Fv mutants against 2-amino-thiazoline-4-carboxylic acid hydrolase

The target is 2-amino-thiazoline-4-carboxylic acid hydrolase from Alphaproteobacteria: MNVLEDYMVDPRLSLLDKTRIQAQVLVPVLRALRVELGKEKADAIVKQALRDWSKQLFADVGGRVEGSARRKWAAMHTALADVTEREVKVEMRRHDKEALEFDVTHCRFAEFFRALGEPELGALLVCATDFDIVAAGGSEVSLSRDQTLMQGAPSCTFRYAFAPRS

The starting Fv, numbered sequentially along each chain, is: VH: QVQLVQSGAEVKKPGASVKVSCKASGYTFTKYYIHWVRQAPGQGLEWMGYINPEKGTTKYNEKFKGKATMTSDTSASTAYMELSSLRSDDTAVYYCARTEPSPEQDLDYWGQGTTVTVSS VL: DIVMTQSPSTLSASVGDRVTITCKASQSDYRTVAWYQQKPGKAPKLLISDDFDLESGVPSRFSGSGSGTEFTLTISSLQPDDFATYFCQQSRKGVLTFGQGTKLEIK

Predicted structure:
């Protein structure tokens, strides 16, 4: 079973479909808050709420996965990759004991949020979760990502580093 | 310490059924998936499916749907695989093996295998 | 629908040789392979996990490498205990696929 099973409640909905539904509710709330509070304050409140929610979600998922931090991360990463297979295109660069490096060259999540005019919301709902998954796995895995399709770059540059194994 | 012990060899006639057991010890049975893998004489390894003992859920290789039924008894820490409507080409060694909490992890411990021979 | 193809099917080598066994996946992505050793009449044994770790008790002369579609098991200095059949295996969406195996024989 996929370790994200509780997150993927309805198997008939893709993760992209679920994300579209979330955006459908969040965009009008965000825009109403912008009218009432101004953009800067409204966006900061929504950002904090979404970040707290996502961090807790993946902390809970990671708490249910057995094994070392590296194996917890690997289980969550594989589960997410499986459910997004049709939505992203990956070009491999490196995979060994020390690193996993690849580029995402096409992403339907980025297409959706950019067409919606809300790439910053897309970054919070989608792109930032990759760091929450790393954090939920613990300190043996780190992620750097210098650019994303969501923010208008030509690719997302994923560079995972693994702590040395003794 | 971790051990998977399978039931003994079986000789069956075509059309019969057989139920192979896999008793686990040395770990918390419900925290690991049990996979079944077959190896026909002189052949390679062929994955048949798995069971999640915690939830009782299964996944089968399409080739074995309708042929194999996987179950478990958590109180006995034992997984079972039943093969129905046996044919001579079901003659093989059948292994159980476990994975960590995800069925997509590696098969870290294996049972000793159970030889099933189907002959007229 | 993943196909795992191993080469060679049979490899003859002498004690002390460096040997390599290759496994090719029909799809390229971030996935790697696990490697198993099987001796006649025995169950397979996990040698190298799909995160490149040697399993407990596996000698350091064994190593795995590769990414994308091509993966290699290397034995740096062959020992008598290493004559066996070796399998690669990849998992995808809960479905496991083994290569057809490579029999390593004494020359």
């Amino acid at each position: 079973m996929n370790v994200l099973e509780d997150y993927m409640v309805d198997p008939r909905l893709s993760l992209l479909d679920k994300t579209r539904i979330q955006a459908q509710v969040l965009v009008p709330v965000l825009r109403a808050l912008r009218v009432e509070l101004g953009k800067e304050k409204a966006d900061a409140i929504v950002k904090q709420a979404l970040r707290d929610w996502s961090k807790q979600l993946f902390a809970d998922v990671g708490g249910r996965v057995e094994g070392s931090a590296r194996r917890k991360w690997a289980a969550m990463h594989t589960a997410l990759a499986d459910v997004t297979e049709r939505e992203v295109k990956v070009e491999m660069r490196r995979h060994d004991k020390e690193a996993l490096e690849f580029d995402v060259t096409h992403c339907r999540f980025a297409e959706f949020f950019r067409a919606l005019g809300e790439p910053e919301l897309g970054a919070l709902l989608v792109c930032a979760t990759d760091f929450d998954i790393v954090a939920a796995g613990g300190s043996e895995v780190s992620l750097s990502r210098d650019q994303t399709l969501m923010q208008g770059a030509p690719s997302c540059t994923f560079r995972y580093a693994f702590a040395p194994r003794s | 310490q971790v051990q998977l012990v399978q039931s003994g060899a079986e000789v069956k006639k075509p059309g019969a059924s057989v139920k192979v057991s896999c008793k686990a010890s040395g770990y918390t049975f419900t925290k690991y998936y049990i996979h079944w893998v077959r190896q026909a004489p002189g052949q390679g390894l062929e994955w048949m499916g798995y069971i999640n003992p915690e939830k009782g859920t299964t996944k089968y290789n399409e080739k074995f749907k309708g042929k194999a039924t996987m179950t478990s008894d958590t109180s006995a820490s034992t997984a079972y695989m039943e093969l129905s409507s046996l044919r001579s080409d079901d003659t093989a060694v059948y292994y159980c093996a476990r994975t960590e909490p995800s069925p997509e992890q590696d098969l870290d411990y294996w049972g000793q295998g159970t030889t099933v021979t189907v002959s007229s | 629908d993943i196909v795992m193809t191993q080469s060679p099917s049979t490899l003859s080598a002498s004690v002390g040789d460096r040997v390599t066994i290759t496994c090719k996946a029909s799809q390229s992505d971030y996935r790697t392979v696990a490697w198993y050793q099987q001796k006649p009449g025995k169950a397979p044994k996990l040698l190298i996990s799909d995160d490149f770790d040697l399993e407990s008790g596996v000698p350091s002369r064994f190593s795995g490498s590769g990414s994308g579609t091509e993966f290699t098991l290397t034995i740096s200095s062959l020992q008598p205990d290493d004559f066996a059949t070796y399998f690669c295996q990849q998992s995808r969406k809960g479905v496991l696929t083994f290569g057809q195996g490579t029999k390593l024989e004494i020359k």

All structures and binding effects below are computed, so they are plausible estimates rather than measurements.

The first mutant has threonine in place of VH Pro101, serine in place of VH Gln105 and asparagine in place of VL Thr32. Against the parent, meaning the best design so far, it loses on predicted affinity. Of the original residues, only Thr32 makes firm contact, with target His95. The mutant cannot be placed reliably, leaving the cause open.

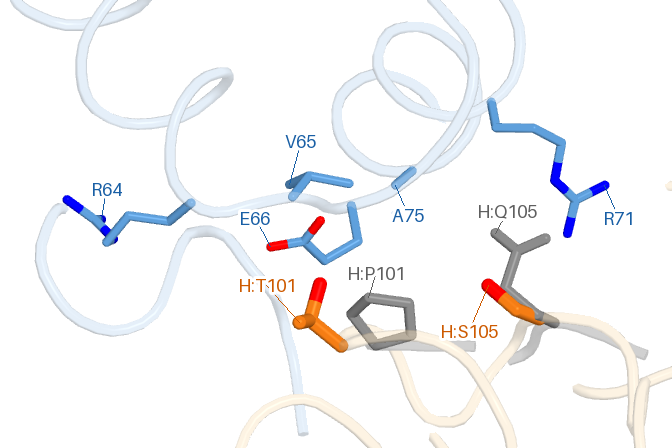
Threonine in place of VH Pro101 and serine in place of VH Gln105 near target Arg64 and Arg71, with old side chains gray, new ones orange and target residues blue. In every panel, a dashed line is a polar contact in that particular model; the text counts only contacts that most of the models share.

Asparagine in place of VH Pro101, lysine in place of VL Tyr30 and threonine in place of VL Phe52 give a mutant that is dropped, being predicted to bind far worse. Tyr30 lies against target His77, Ala81 and Met92, and Phe52 against target His95, Asp96 and Lys97. Removing both rings plausibly costs packing, although the new arrangement is uncertain.

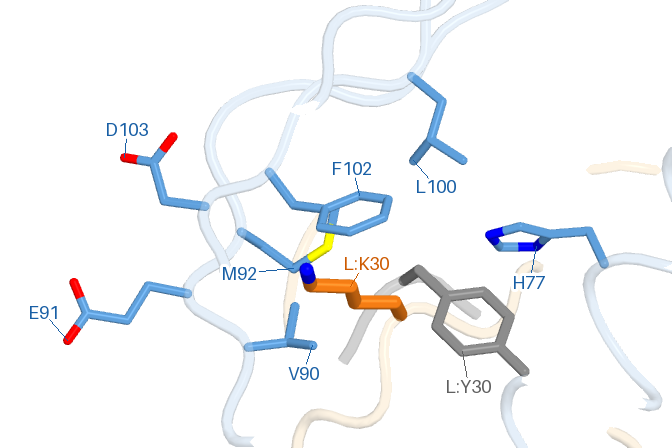
Lysine in place of VL Tyr30, overlaid on the parent's pose, near target His77, Met92 and Phe102.

For threonine in place of VH Pro101, tyrosine in place of VL Asp29 and threonine in place of VL Asp51, the computed outcome is a loss. In the parent, Asp51 forms a salt bridge with target Arg165, and Asp29 grazes target Met92. Without a dependable model of the mutant complex, no single replacement can be blamed.

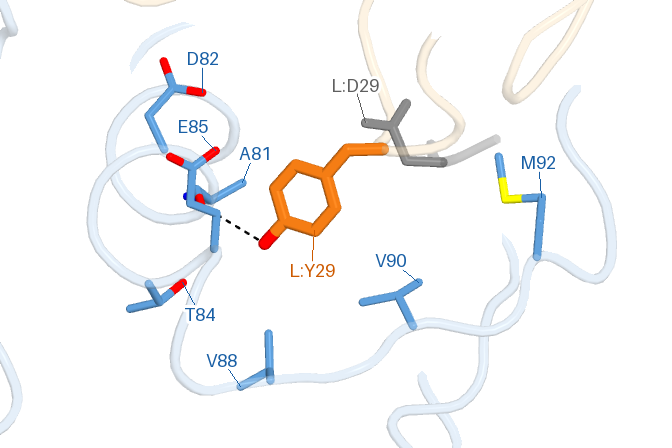
Tyrosine in place of VL Asp29, near target Glu85, Val90 and Met92.

A mutant with threonine in place of VH Pro101 and glutamine in place of VL Lys93 loses to the parent on modelled affinity. Lys93 rests on target Asp82 and pairs with target Glu85. Neutral glutamine cannot supply that charge, which may matter, but its position is unresolved and the proline changes too.

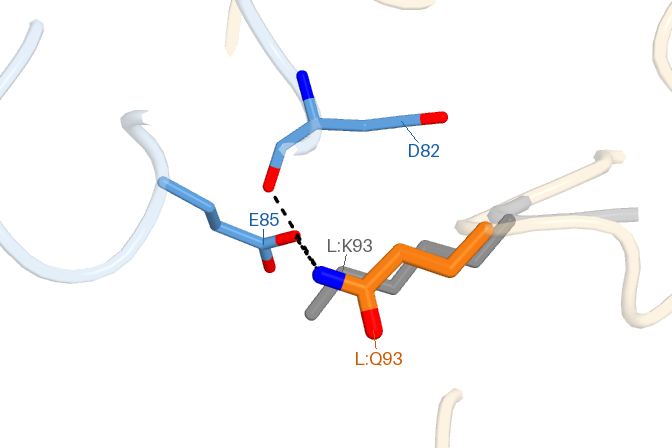
Glutamine in place of VL Lys93, near target Asp82 and Glu85.

The mutant with histidine in place of VH Glu104 and lysine in place of VL Phe52 is discarded, with much weaker binding expected. It removes an acid near target Asp82, but also trades a ring for a positive charge near target Lys97. The latter may be the costly change, though no trustworthy pose confirms it.

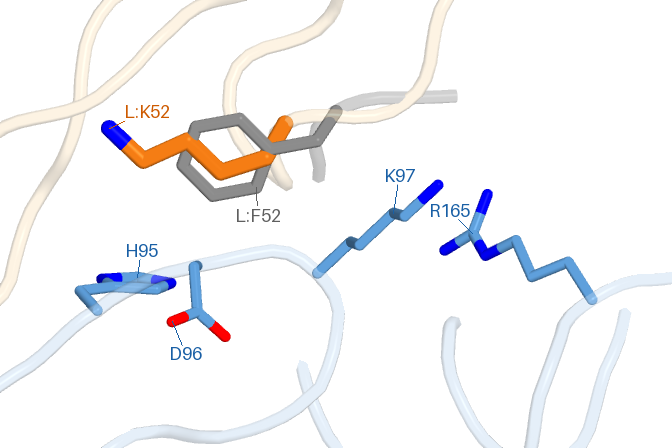
Lysine in place of VL Phe52, near target His95, Asp96 and Lys97.

With asparagine in place of VL Arg31 and glutamine in place of VL Asp51, the predicted result is a large loss. The original residues form salt bridges with target Asp82 and Arg165, respectively. Amides can form neither, but the mutant's placement is too uncertain to show which change matters.

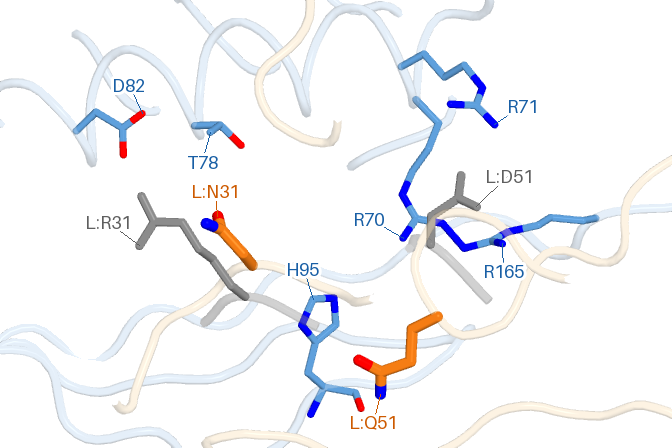
Asparagine in place of VL Arg31 and glutamine in place of VL Asp51, overlaid on the parent's pose, near target Asp82 and Arg165.

Valine in place of VH Tyr50 together with isoleucine in place of VH Glu104 wins on predicted affinity, and this mutant becomes the parent. Glu104 sat near the like charge of target Asp82, whereas Ile104 nestles against Ala74, Ala75 and Thr78 on a target helix. Exchanging repulsion for nonpolar packing probably helps. Val50 may also contribute, meeting target Met1 more fully than the tyrosine did.

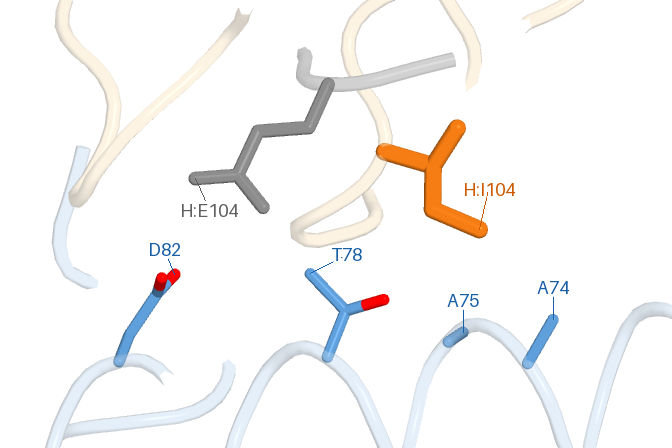
Isoleucine in place of VH Glu104, near target Ala74, Ala75, Thr78 and Asp82.

The mutant carrying tyrosine in place of VL Asp29 and phenylalanine in place of VL Lys93 is set aside as a weaker predicted binder. Either residue at VL position 29 only brushes target Met92. Phe93 contacts target Asp82 and Glu85 without the lysine's salt bridge, and VL Arg31 loses its own bridge to Asp82. This acidic patch appears to prefer positive partners.

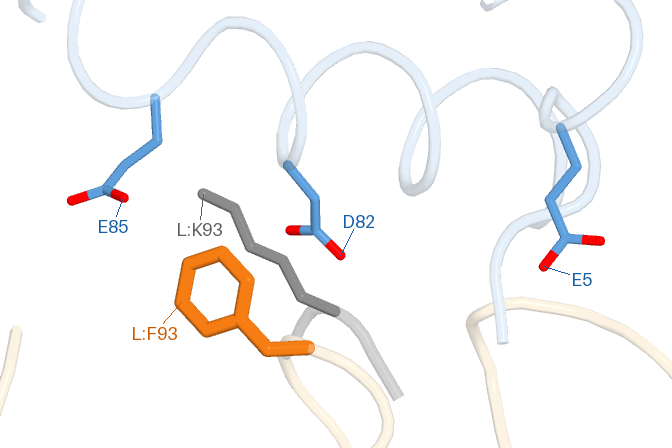
Phenylalanine in place of VL Lys93, near target Asp82 and Glu85.

For glutamate in place of VH Pro101 and isoleucine in place of VL Phe52, the modelled outcome is a loss. Glu101 hardly reaches target Met1, while Ile52 keeps contact with target Asp96 but gives up His95. A branched side chain may cover this spot less well than a flat ring.

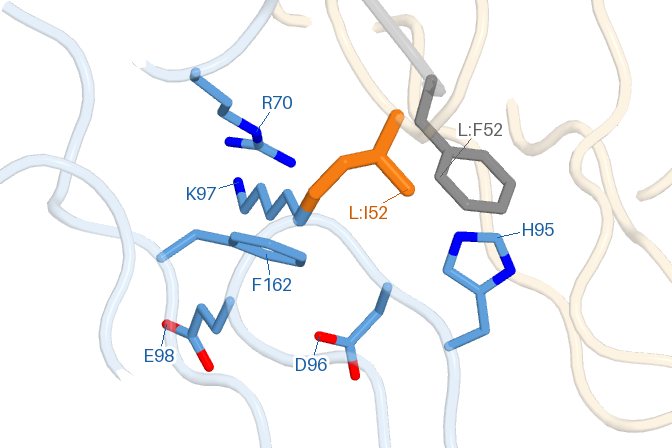
Isoleucine in place of VL Phe52, near target His95, Asp96 and Lys97.

With tyrosine in place of VH Glu100 and valine in place of VL Gly94, the mutant ties on computed affinity, and the parent stays. Tyr100 exchanges a salt bridge with target Arg71 for packing along target Arg64, Val65 and Glu66 and a hydrogen bond to the Arg64 backbone. Val94 meets target Met1, but contacts elsewhere with target Thr78 and Met92 disappear. The changes seem to cancel.

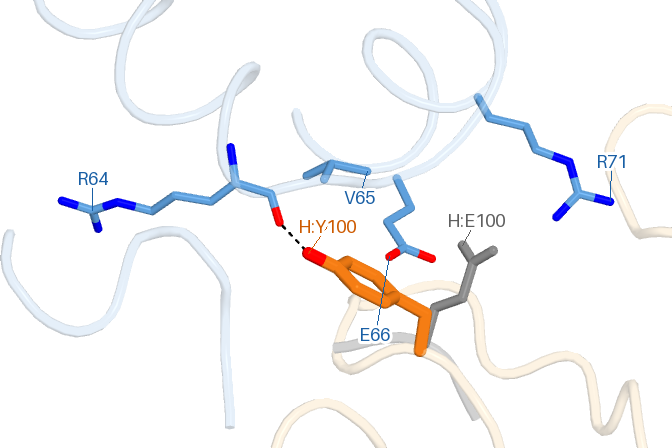
Tyrosine in place of VH Glu100, near target Arg64, Val65, Glu66 and Arg71.

Aspartate in place of VH Asn52, phenylalanine in place of VL Tyr30 and histidine in place of VL Arg92 are all kept, as the mutant is predicted to bind far better. Asp52 gains a salt bridge with target Arg64 where asparagine had no stable contact. Phe30 retains target His77, Ala81, Met92 and Phe102 and adds Val90, a largely nonpolar set that may suit a ring without a hydroxyl. His92 gives up a salt bridge with target Glu85. The three contributions cannot be separated here.

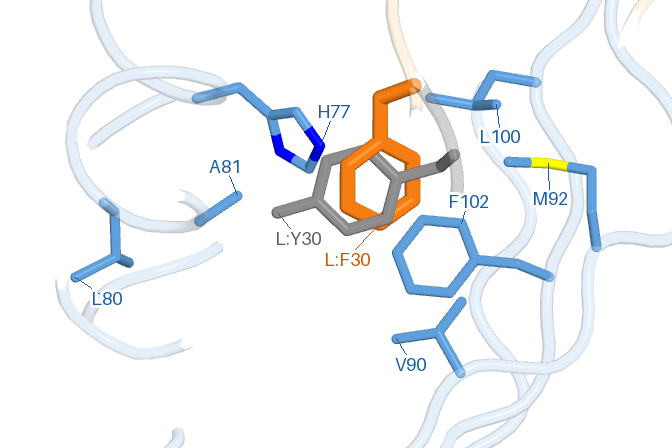
Phenylalanine in place of VL Tyr30, near target His77, Val90, Met92 and Phe102.

Relative to this new parent, the expected outcome of tyrosine in place of VL Phe30 and valine in place of VL Thr32 is a large loss. Tyr30 occupies the same site, now touching target Leu100, but lacks the parent's backbone hydrogen bond to target His95. Val32 loses only a marginal contact with that histidine. Burying the tyrosine hydroxyl may be costly, although contacts with target Arg64 and Arg70 also lapse.

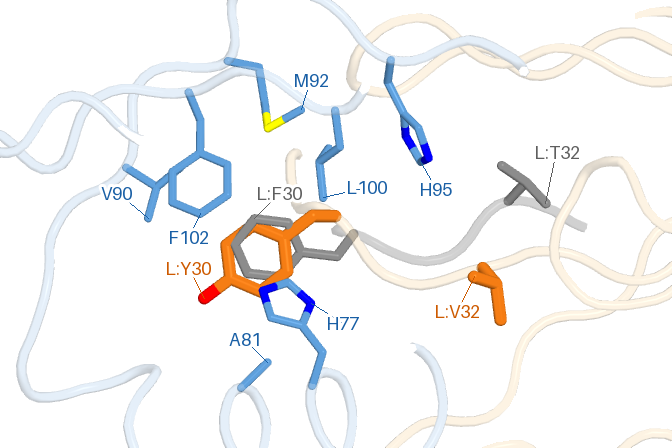
Tyrosine in place of VL Phe30 and valine in place of VL Thr32, near target His77, His95 and Leu100.

Threonine in place of VH Pro101 combined with tyrosine in place of VL Phe30 loses heavily on predicted affinity. Thr101 drops the proline's contact with target Arg64, and Tyr30 again sits among mostly nonpolar residues. Two large losses sharing this tyrosine point to its hydroxyl, though neither isolates it.

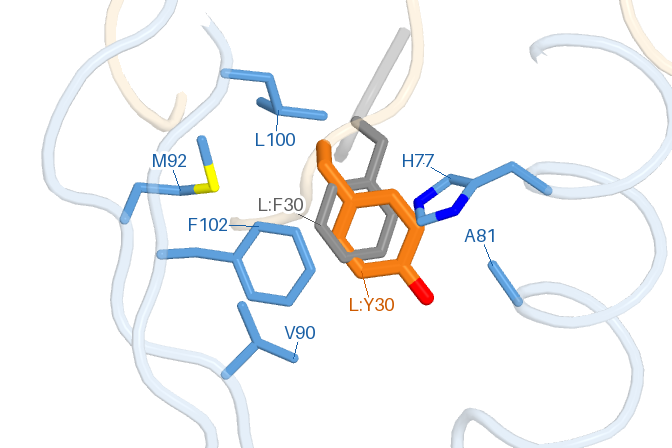
Tyrosine in place of VL Phe30, near target Val90, Met92, Leu100 and Phe102.

The mutant with valine in place of VL Thr32 and serine in place of VL Asp51 becomes the parent, with tighter binding predicted. Val32 now leans on target Ala74, whereas threonine only skimmed target His95. Ser51 gives up salt bridges with target Arg70 and Arg165, but neighboring VL Asp50 gains one with target Arg71. The new contacts apparently outweigh those lost.

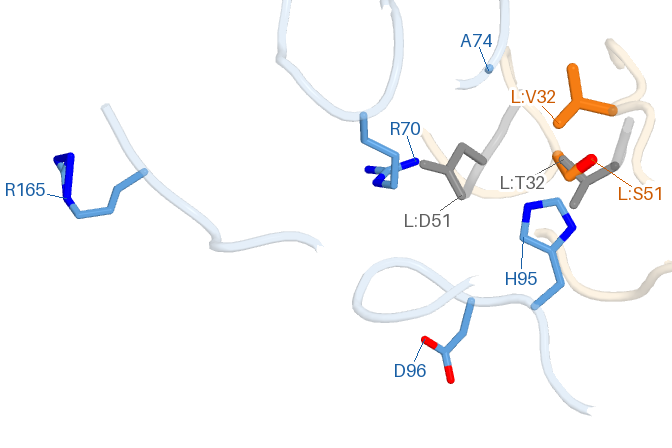
Valine in place of VL Thr32 and serine in place of VL Asp51, near target Arg70, Ala74 and Arg165.

For serine in place of VL Arg31 and asparagine in place of VL Asp50, the computed result is a large loss. Their respective salt bridges with target Asp82 and Arg71 vanish, and the neutral residues make only glancing contacts. Lost charge pairing is the likely cause.

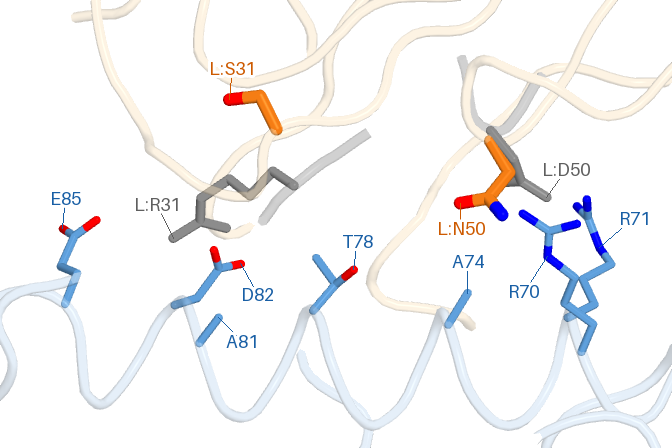
Serine in place of VL Arg31 and asparagine in place of VL Asp50, near target Arg71 and Asp82.

The best design carries VH Val50, Asp52 and Ile104 with VL Phe30, Val32, Ser51 and His92, and is predicted to bind far better than the start: VH: QVQLVQSGAEVKKPGASVKVSCKASGYTFTKYYIHWVRQAPGQGLEWMGVIDPEKGTTKYNEKFKGKATMTSDTSASTAYMELSSLRSDDTAVYYCARTEPSPIQDLDYWGQGTTVTVSS VL: DIVMTQSPSTLSASVGDRVTITCKASQSDFRVVAWYQQKPGKAPKLLISDSFDLESGVPSRFSGSGSGTEFTLTISSLQPDDFATYFCQQSHKGVLTFGQGTKLEIK

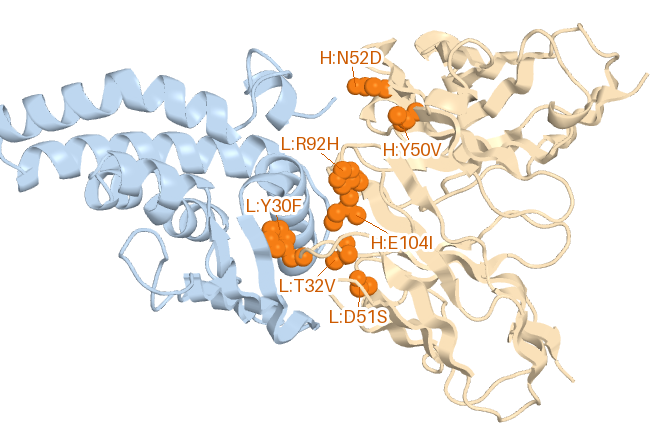
The final complex, with the target pale blue, the Fv pale orange and side chains that differ from the start as orange spheres.

The predictions favor nonpolar packing flanked by complementary charges, with the caution that no replacement is tested alone. VL position 30 appears best served by phenylalanine, against target His77, Ala81, Val90, Met92, Leu100 and Phe102, and VL position 52 by an aromatic ring over target His95 to Lys97. Nonpolar VH Pro103, VH Ile104 and VL Val32 cover the helical surface around target Ala74 and Ala75. Positive VL Arg31 and Lys93 meet target Asp82 and Glu85, while acidic VH Glu100, VH Asp106 and VL Asp50 surround target Arg71, and VL Asp53 pairs with target Arg70. The predictions disfavor tyrosine at VL 30, a nonaromatic residue at VL 52, an acid at VH 104 and neutral residues at VL 31, 50 and 93, whereas the charge at VL 51 appears dispensable.